Side-chain substitutions in a minibinder against a DUF4265 domain-containing protein

The target was a DUF4265 domain-containing protein from Actinomycetes: MAGQADVPEQMELQMTNSPGHVSYITHDAPVWRAEHNYIAMVDLAPFGFEDEWEQVWLRPLEGDEFEFCCIPFRVYGVALGDRVKLRDGKFVSSVASKSGRRVFRVFFTAPRPPIRGSDLRGALRSAISSGGFLSEWSGDRHVAVDIPAAVDPAGLFAAVEREIRDGTAYWEWGDAEPFKAEVGGHAE

The starting minibinder had this sequence: MNLSKEEMIERVVERFREIRESGGRPPTEEQLEKVREYLRGLSEERVRIKHKNFNLMVMERLEFVIDQ

Co-folded model of the target and the binder:
Amino acid sequence: MAGQADVPEQMELQMTNSPGHVSYITHDAPVWRAEHNYIAMVDLAPFGFEDEWEQVWLRPLEGDEFEFCCIPFRVYGVALGDRVKLRDGKFVSSVASKSGRRVFRVFFTAPRPPIRGSDLRGALRSAISSGGFLSEWSGDRHVAVDIPAAVDPAGLFAAVEREIRDGTAYWEWGDAEPFKAEVGGHAE
Amino acid sequence: MNLSKEEMIERVVERFREIRESGGRPPTEEQLEKVREYLRGLSEERVRIKHKNFNLMVMERLEFVIDQ
Repeated sequence: MAGQADVPEQMELQMTNSPGHVSYITHDAPVWRAEHNYIAMVDLAPFGFEDEWEQVWLRPLEGDEFEFCCIPFRVYGVALGDRVKLRDGKFVSSVASKSGRRVFRVFFTAPRPPIRGSDLRGALRSAISSGGFLSEWSGDRHVAVDIPAAVDPAGLFAAVEREIRDGTAYWEWGDAEPFKAEVGGHAE
Repeated sequence: MNLSKEEMIERVVERFREIRESGGRPPTEEQLEKVREYLRGLSEERVRIKHKNFNLMVMERLEFVIDQ
């Protein structure tokens, strides 16, 4: 089977940006599906990616707050279960409270994972499954893993240690930077 | 801020090269030039953000750039 990169991400990288074009990073299988999910956007311009939005899945809460129901691929400073506020009913504008969860992100530099476990991703998939972690994939090469509060992620790091050392995978915490709603770092 | 756009570009390129070299996969000069051309095509503000916050998203973008 041809391994397919996430279409929005591949289109974004392959195209010369034109004014007015917005590229979307989407979640095909959000981990916390609710009866009435609310779809919102995160503007990625504060992180250096103008004309790029992450389409996120939320659950409406009391008042003007929403619970994050997907594991963010790109936005920084937001994790599964965080409570957020929206501007104009559309854009995440602030993080009202943190769930205590973290996001462990891995990007594999090799483009072709067999679904079966003989590839660079097999050990990581096994560690995610055996550890009971929730995860979401964006295309063939990017995974975001939810780390519940106070859970030790050492097994996940061990599963990709060789790839990280060999430069065939890169990783980060999703809170490597704080959330920013606008260029310049100000929350609305 | 004292750095020019070109100085920031070179800092981003150097960081990318360092990461690739640490994994035993040094980029070719042709690949580094592709990265420079990509960064030159961005506004100074977009380059500044990537320079200040060189993160996984930046690294991922540069890997896609050299795959072209």

All structures and outcomes here were computed, and none was checked in the laboratory.

1. The first variant was p.Gly23Ser/p.Glu63Pro. Gly23, in binder helix 1, had only grazed target Arg165, Asp166 and Gly167, while Glu63, in helix 4, had rested on target Phe107, Thr109 and Tyr170 and hydrogen-bonded to that tyrosine. Relative to the start, the pair was predicted to be damaging. No reliable binding arrangement emerged. Proline may have distorted the helix and could not replace the glutamate's hydrogen bond, but neither substitution was tested alone.

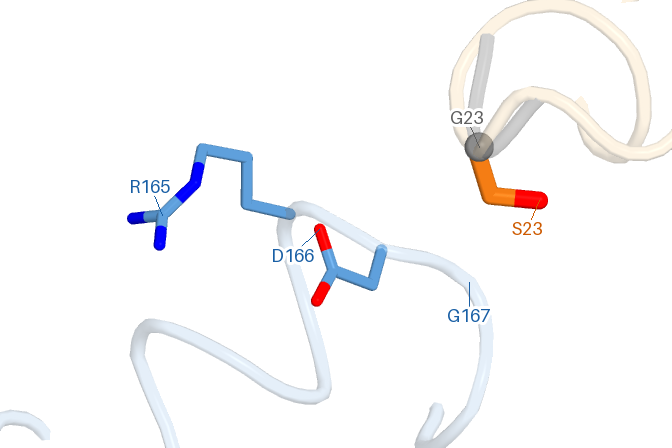
The p.Gly23Ser site, with the variant overlaid on the earlier design's pose, the old residue in gray, the new in orange, and target Arg165, Asp166 and Gly167 in blue. These views use one predicted model apiece and draw its polar contacts as dashes; the text follows the consensus of the predictions, so the two can differ.

2. The variant p.Arg46Asn/p.Arg61Tyr replaced two arginines. Arg46, in helix 3, had formed a salt bridge with target Glu50, and Arg61, in helix 4, had formed one with target Glu52 while lying against target Phe49. The prediction was again damaging. The binder could not be placed with confidence, and although lost charge pairing was a plausible cause, either position could have been responsible.

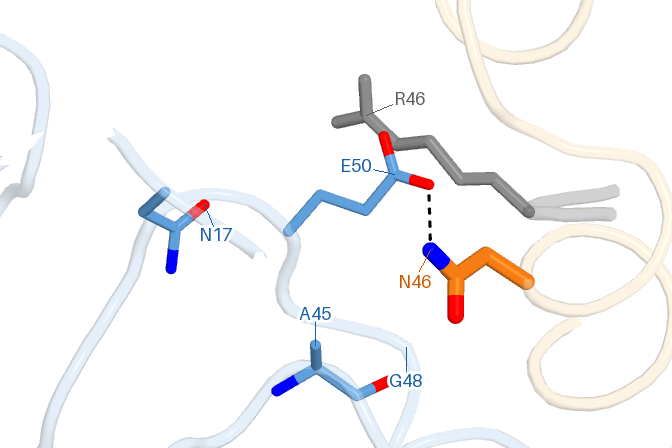
The p.Arg46Asn site with target Ala45, Gly48 and Glu50.

3. In p.Lys50Glu, a charge in helix 3 was reversed. Lys50 had donated a hydrogen bond to the backbone of target Gly48 and leaned on target Phe49. This was predicted to be damaging, so the start remained the best design so far. The modelled complex was too uncertain to interpret, but glutamate cannot donate that bond, and the acidic target loop may also have repelled it.

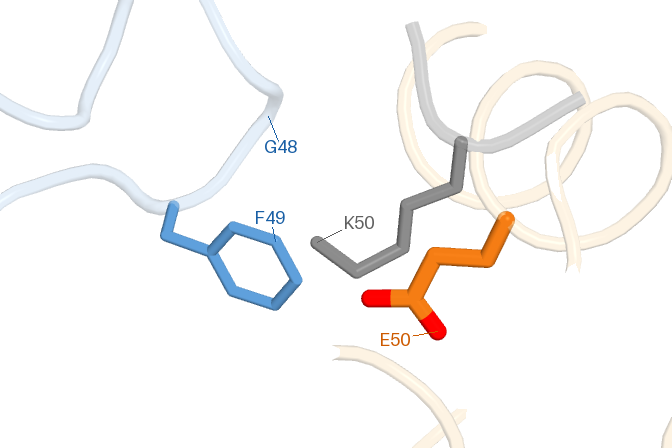
The p.Lys50Glu site beside target Gly48 and Phe49.

4. Next came p.Asp67Glu, near the end of helix 4, where Asp67 had formed a salt bridge with target Arg141. It was predicted to be strongly advantageous and became the best design so far. Glu67 paired with the same arginine, so the contacts alone did not explain the gain. Its extra methylene may have let the charges meet with less strain.

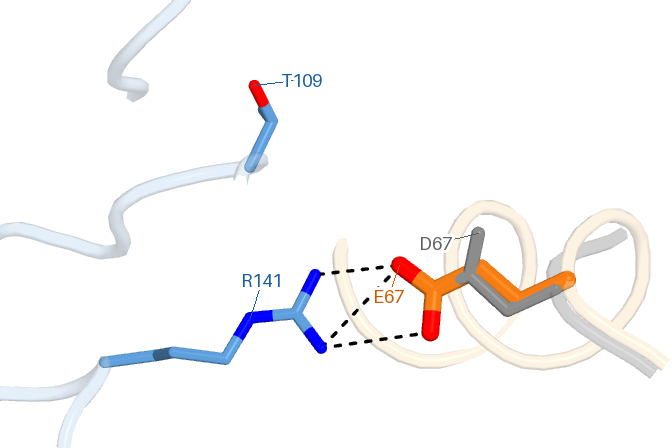
The p.Asp67Glu site with target Thr109 and Arg141.

5. With Glu67 carried forward, p.Arg25Leu/p.Leu56His followed. The binder's loop residue Arg25 had hydrogen-bonded to the backbone of target Gly167. Leu56, at the start of helix 4, had nestled among target Arg105, Phe107, Tyr170 and Glu172, with a backbone hydrogen bond to the last. The combination was predicted to be severely damaging, and it yielded no trustworthy complex. Losing the loop's hydrogen bond, burying a polar ring where leucine had been, or both could have accounted for this.

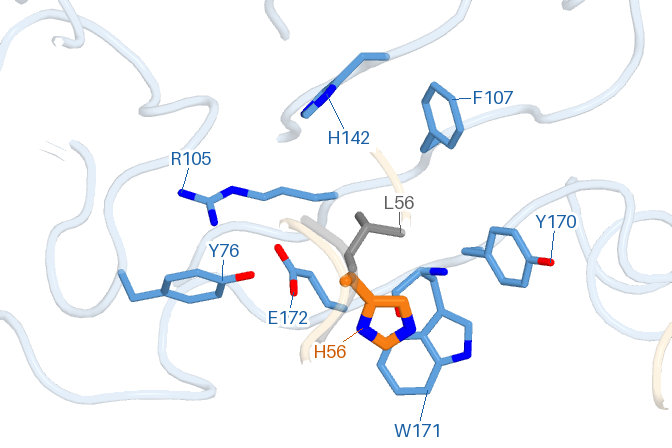
The p.Leu56His site among target Arg105, Phe107, Tyr170 and Glu172.

6. The variant p.Arg25Asn/p.Glu63Lys altered the same arginine, with its bond to target Gly167, and the glutamate that had touched target Phe107, Thr109 and Tyr170. The computed effect was strongly damaging. New contacts could not be assigned reliably. Asparagine may have been too short to reach the target backbone, and lysine could not accept a hydrogen bond from Tyr170, though their separate effects remained unknown.

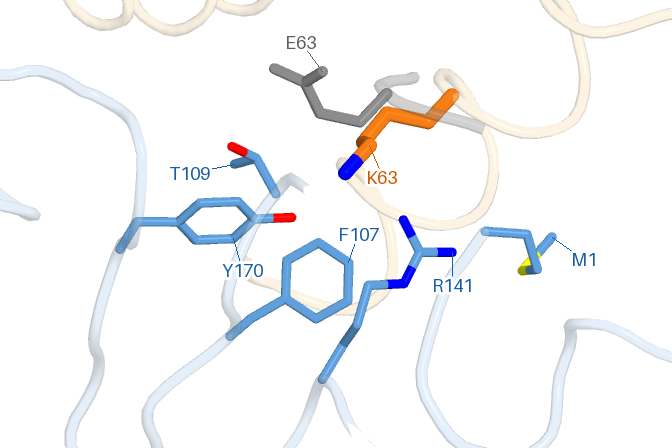
The p.Glu63Lys site with target Phe107, Thr109, Arg141 and Tyr170.

7. In p.Leu56Tyr/p.Glu67Asp, the leucine beside target Arg105, Phe107, Tyr170 and Glu172 became aromatic, and the partner of target Arg141 reverted to aspartate. This was predicted to be severely damaging. Tyr56 additionally reached target Val106, His142 and Trp171 and hydrogen-bonded to His142 and the Phe107 backbone, but lost the backbone bond to Glu172. Asp67 kept the salt bridge, while binder Ile49 and Asn53 parted from target Phe47 and Glu177, respectively. Given variant 4, the reversion could have explained much of the loss, leaving the tyrosine's role unclear.

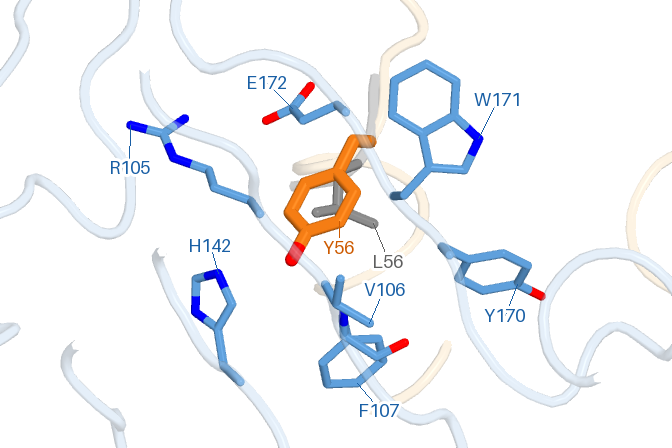
The p.Leu56Tyr site among target Val106, Phe107, His142, Trp171 and Glu172.

8. The single substitution p.Leu56Val shortened the side chain that had lain against target Arg105, Phe107, Tyr170 and Glu172. It too was predicted to be strongly damaging. Val56 retained Tyr170 and Glu172, including the backbone bond, but no longer reached Arg105 or Phe107. A new contact between binder Arg46 and target Gly48 did not compensate. Valine probably underfilled the site, and its branched shape also suits helices less well.

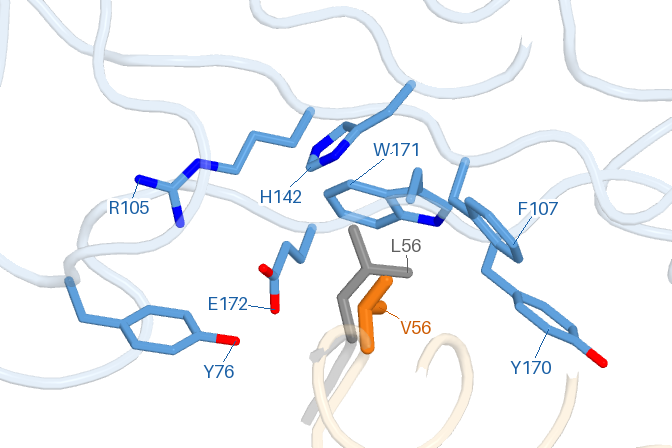
The p.Leu56Val site with target Arg105, Phe107, Tyr170 and Glu172.

9. With p.Arg61Phe, a neutral ring replaced the arginine that had touched target Phe49 and paired with target Glu52. The predicted outcome was severely damaging. Phe61 touched both residues as well as target Met11 and Gln14, and binder Glu45 met target Val183, but the salt bridge was gone. The added packing apparently could not stand in for a positive charge beside Glu52.

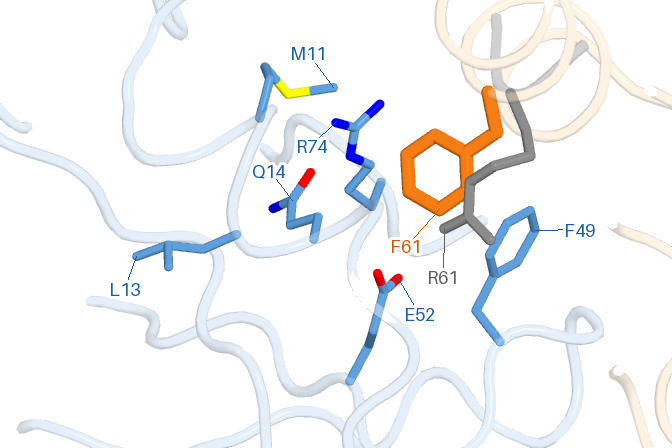
The p.Arg61Phe site near target Met11, Gln14, Phe49 and Glu52.

10. At the binder's C terminus, p.Gln68Asn trimmed a residue that had only brushed target Met15. It was predicted to be tolerated, with essentially no change, and was not carried forward. Asn68 made no persistent contact with the target, suggesting that this position contributed little with either amide.

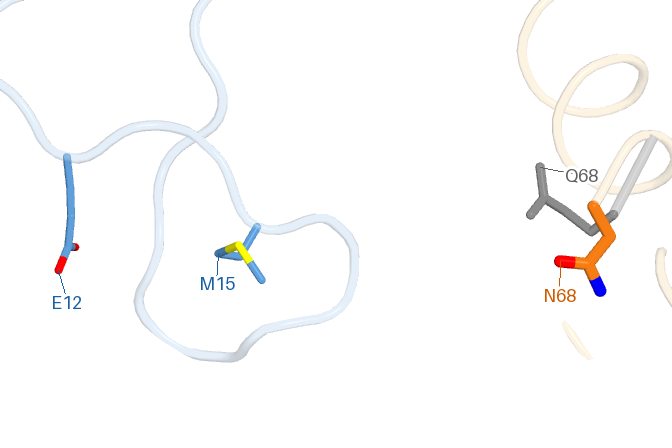
The p.Gln68Asn site with target Glu12 and Met15.

11. The substitution p.Arg61Tyr now appeared alone, again replacing the partner of target Phe49 and Glu52. It was predicted to be strongly damaging. Tyr61 stayed against Phe49 and hydrogen-bonded to Glu52. Together with the phenylalanine result, this suggested that the site favored a charged partner, for which a neutral hydrogen bond was a poor replacement.

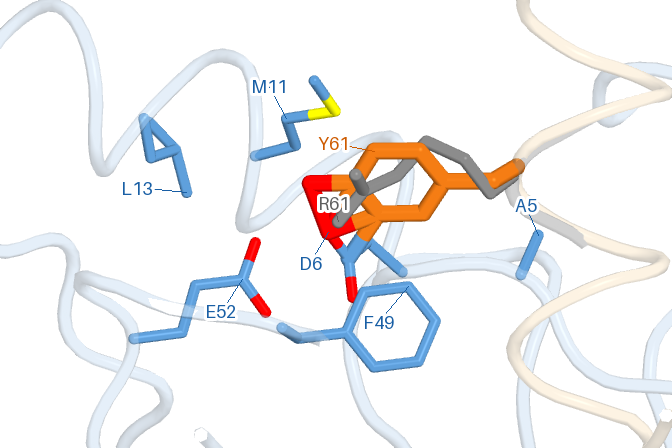
The p.Arg61Tyr site near target Met11, Leu13, Phe49 and Glu52.

12. In helix 3, p.Ile49Phe enlarged a binder residue that had rested on target Phe47 and Gly48. The modelled effect was damaging. The new ring kept Gly48 and reached target Val183 but lost Phe47, so the more compact isoleucine probably fitted this loop better.

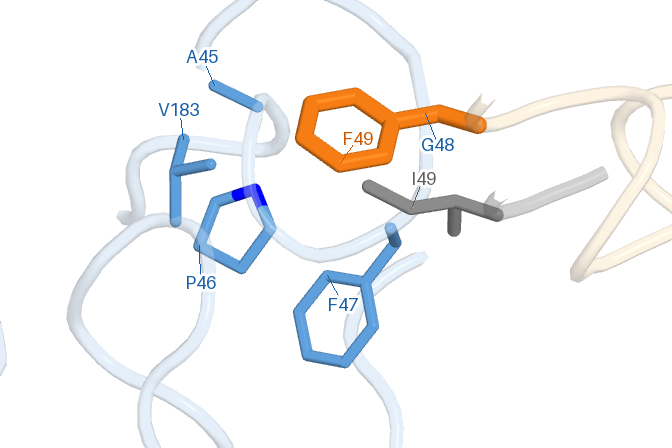
The binder's p.Ile49Phe site with target Pro46, Phe47, Gly48 and Val183.

13. The variant p.Ile19Val/p.Leu42Ile combined two aliphatic exchanges. Ile19, in helix 1, had touched target Tyr170, whereas the loop residue Leu42 had no lasting target contact. The pair was predicted to be advantageous and became the best design so far. Val19 still touched Tyr170, Ile42 still lacked a steady partner, and binder Glu45 gained contact with target Val183. A subtle shift in the binder's own packing was possible, but the contacts gave no clear explanation, and neither substitution could be credited alone.

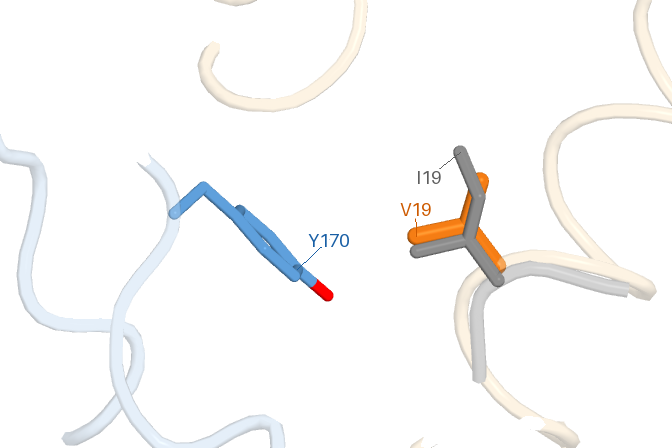
The p.Ile19Val site beside target Tyr170.

14. On that background, p.Arg46Gln neutralized a residue that had lain against target Gly48 and Glu50 and formed a salt bridge with the latter. This was predicted to be advantageous and was carried forward. Gln46 kept both packing contacts and exchanged the salt bridge for a hydrogen bond to the Gly48 backbone. A short amide gripping the backbone may have suited this loop better than a long, flexible charged side chain.

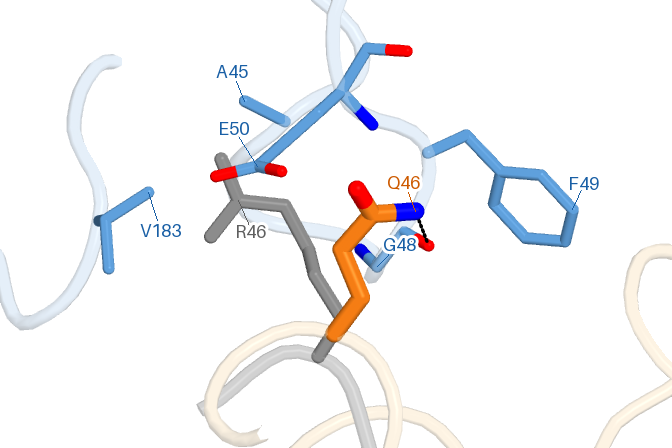
The p.Arg46Gln site with target Gly48, Phe49 and Glu50.

15. In p.Leu56Phe, a ring replaced the leucine that now touched target Arg105, Tyr170 and Glu172. The variant was predicted to be tolerated, about level with the best design so far, and was not adopted. Phe56 added target Val106, Phe107, His142 and Trp171 but lost the backbone bond to Glu172, and binder Met57 lost its backbone bond to target Tyr76. Binder Arg25 switched its hydrogen bond from target Thr109 to Tyr170 while resting on Thr109, and binder Gln46 gained a bond to the backbone of target Phe49. Fuller packing may have been offset by the lost backbone bonds.

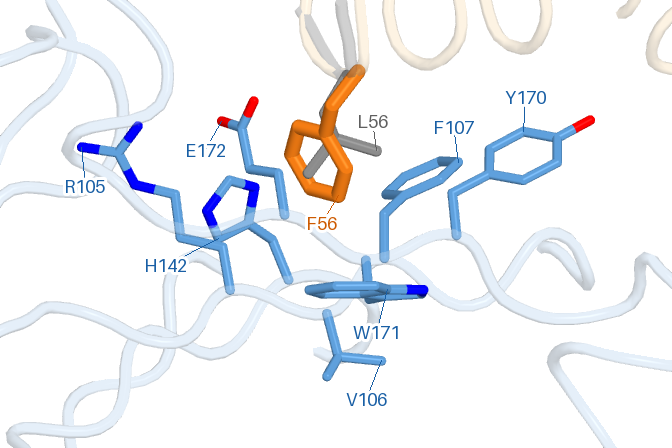
The p.Leu56Phe site among target Arg105, Phe107, His142, Tyr170 and Glu172.

The best design overall was variant 14, which carried p.Ile19Val/p.Leu42Ile/p.Arg46Gln/p.Asp67Glu. Together, these substitutions were predicted to be strongly advantageous over the start, and the interface was modelled with confidence.

Its sequence was: MNLSKEEMIERVVERFREVRESGGRPPTEEQLEKVREYLRGISEEQVRIKHKNFNLMVMERLEFVIEQ

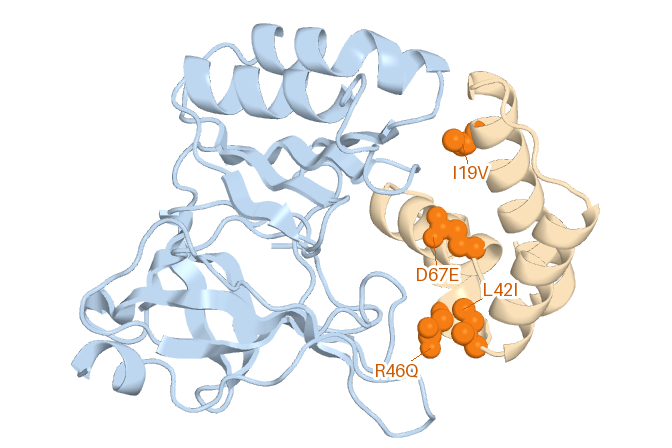
The whole final complex, with the target in pale blue, the binder in pale orange and the side chains that differ from the start as orange spheres.

The predictions favored a binder that laid helix 4 across target Phe49, Phe107 and Tyr170 and matched the surrounding charges. On the binder, that meant glutamate rather than aspartate at position 67 for target Arg141, arginine at 61 for target Glu52, and a sizeable hydrophobic residue at 56, where leucine and phenylalanine fared about equally. Binder Glu60 paired with target Arg74, and Met57, Val58, Met59 and Phe64 supplied further packing, although none of these was varied.

Along the target loop from Pro46 to Glu50, the predictions favored binder glutamine at 46 and lysine at 50, both bonding to the backbone of target Gly48, with isoleucine at 49. Binder Val19 and Ile42 were favored as a pair, while the case for keeping Arg25 and Glu63 rested on their hydrogen bonds and on double substitutions only. The clearest choices to avoid were valine at 56, phenylalanine or tyrosine at 61, glutamate at 50 and phenylalanine at 49. Touching more of the target did not by itself improve predicted binding.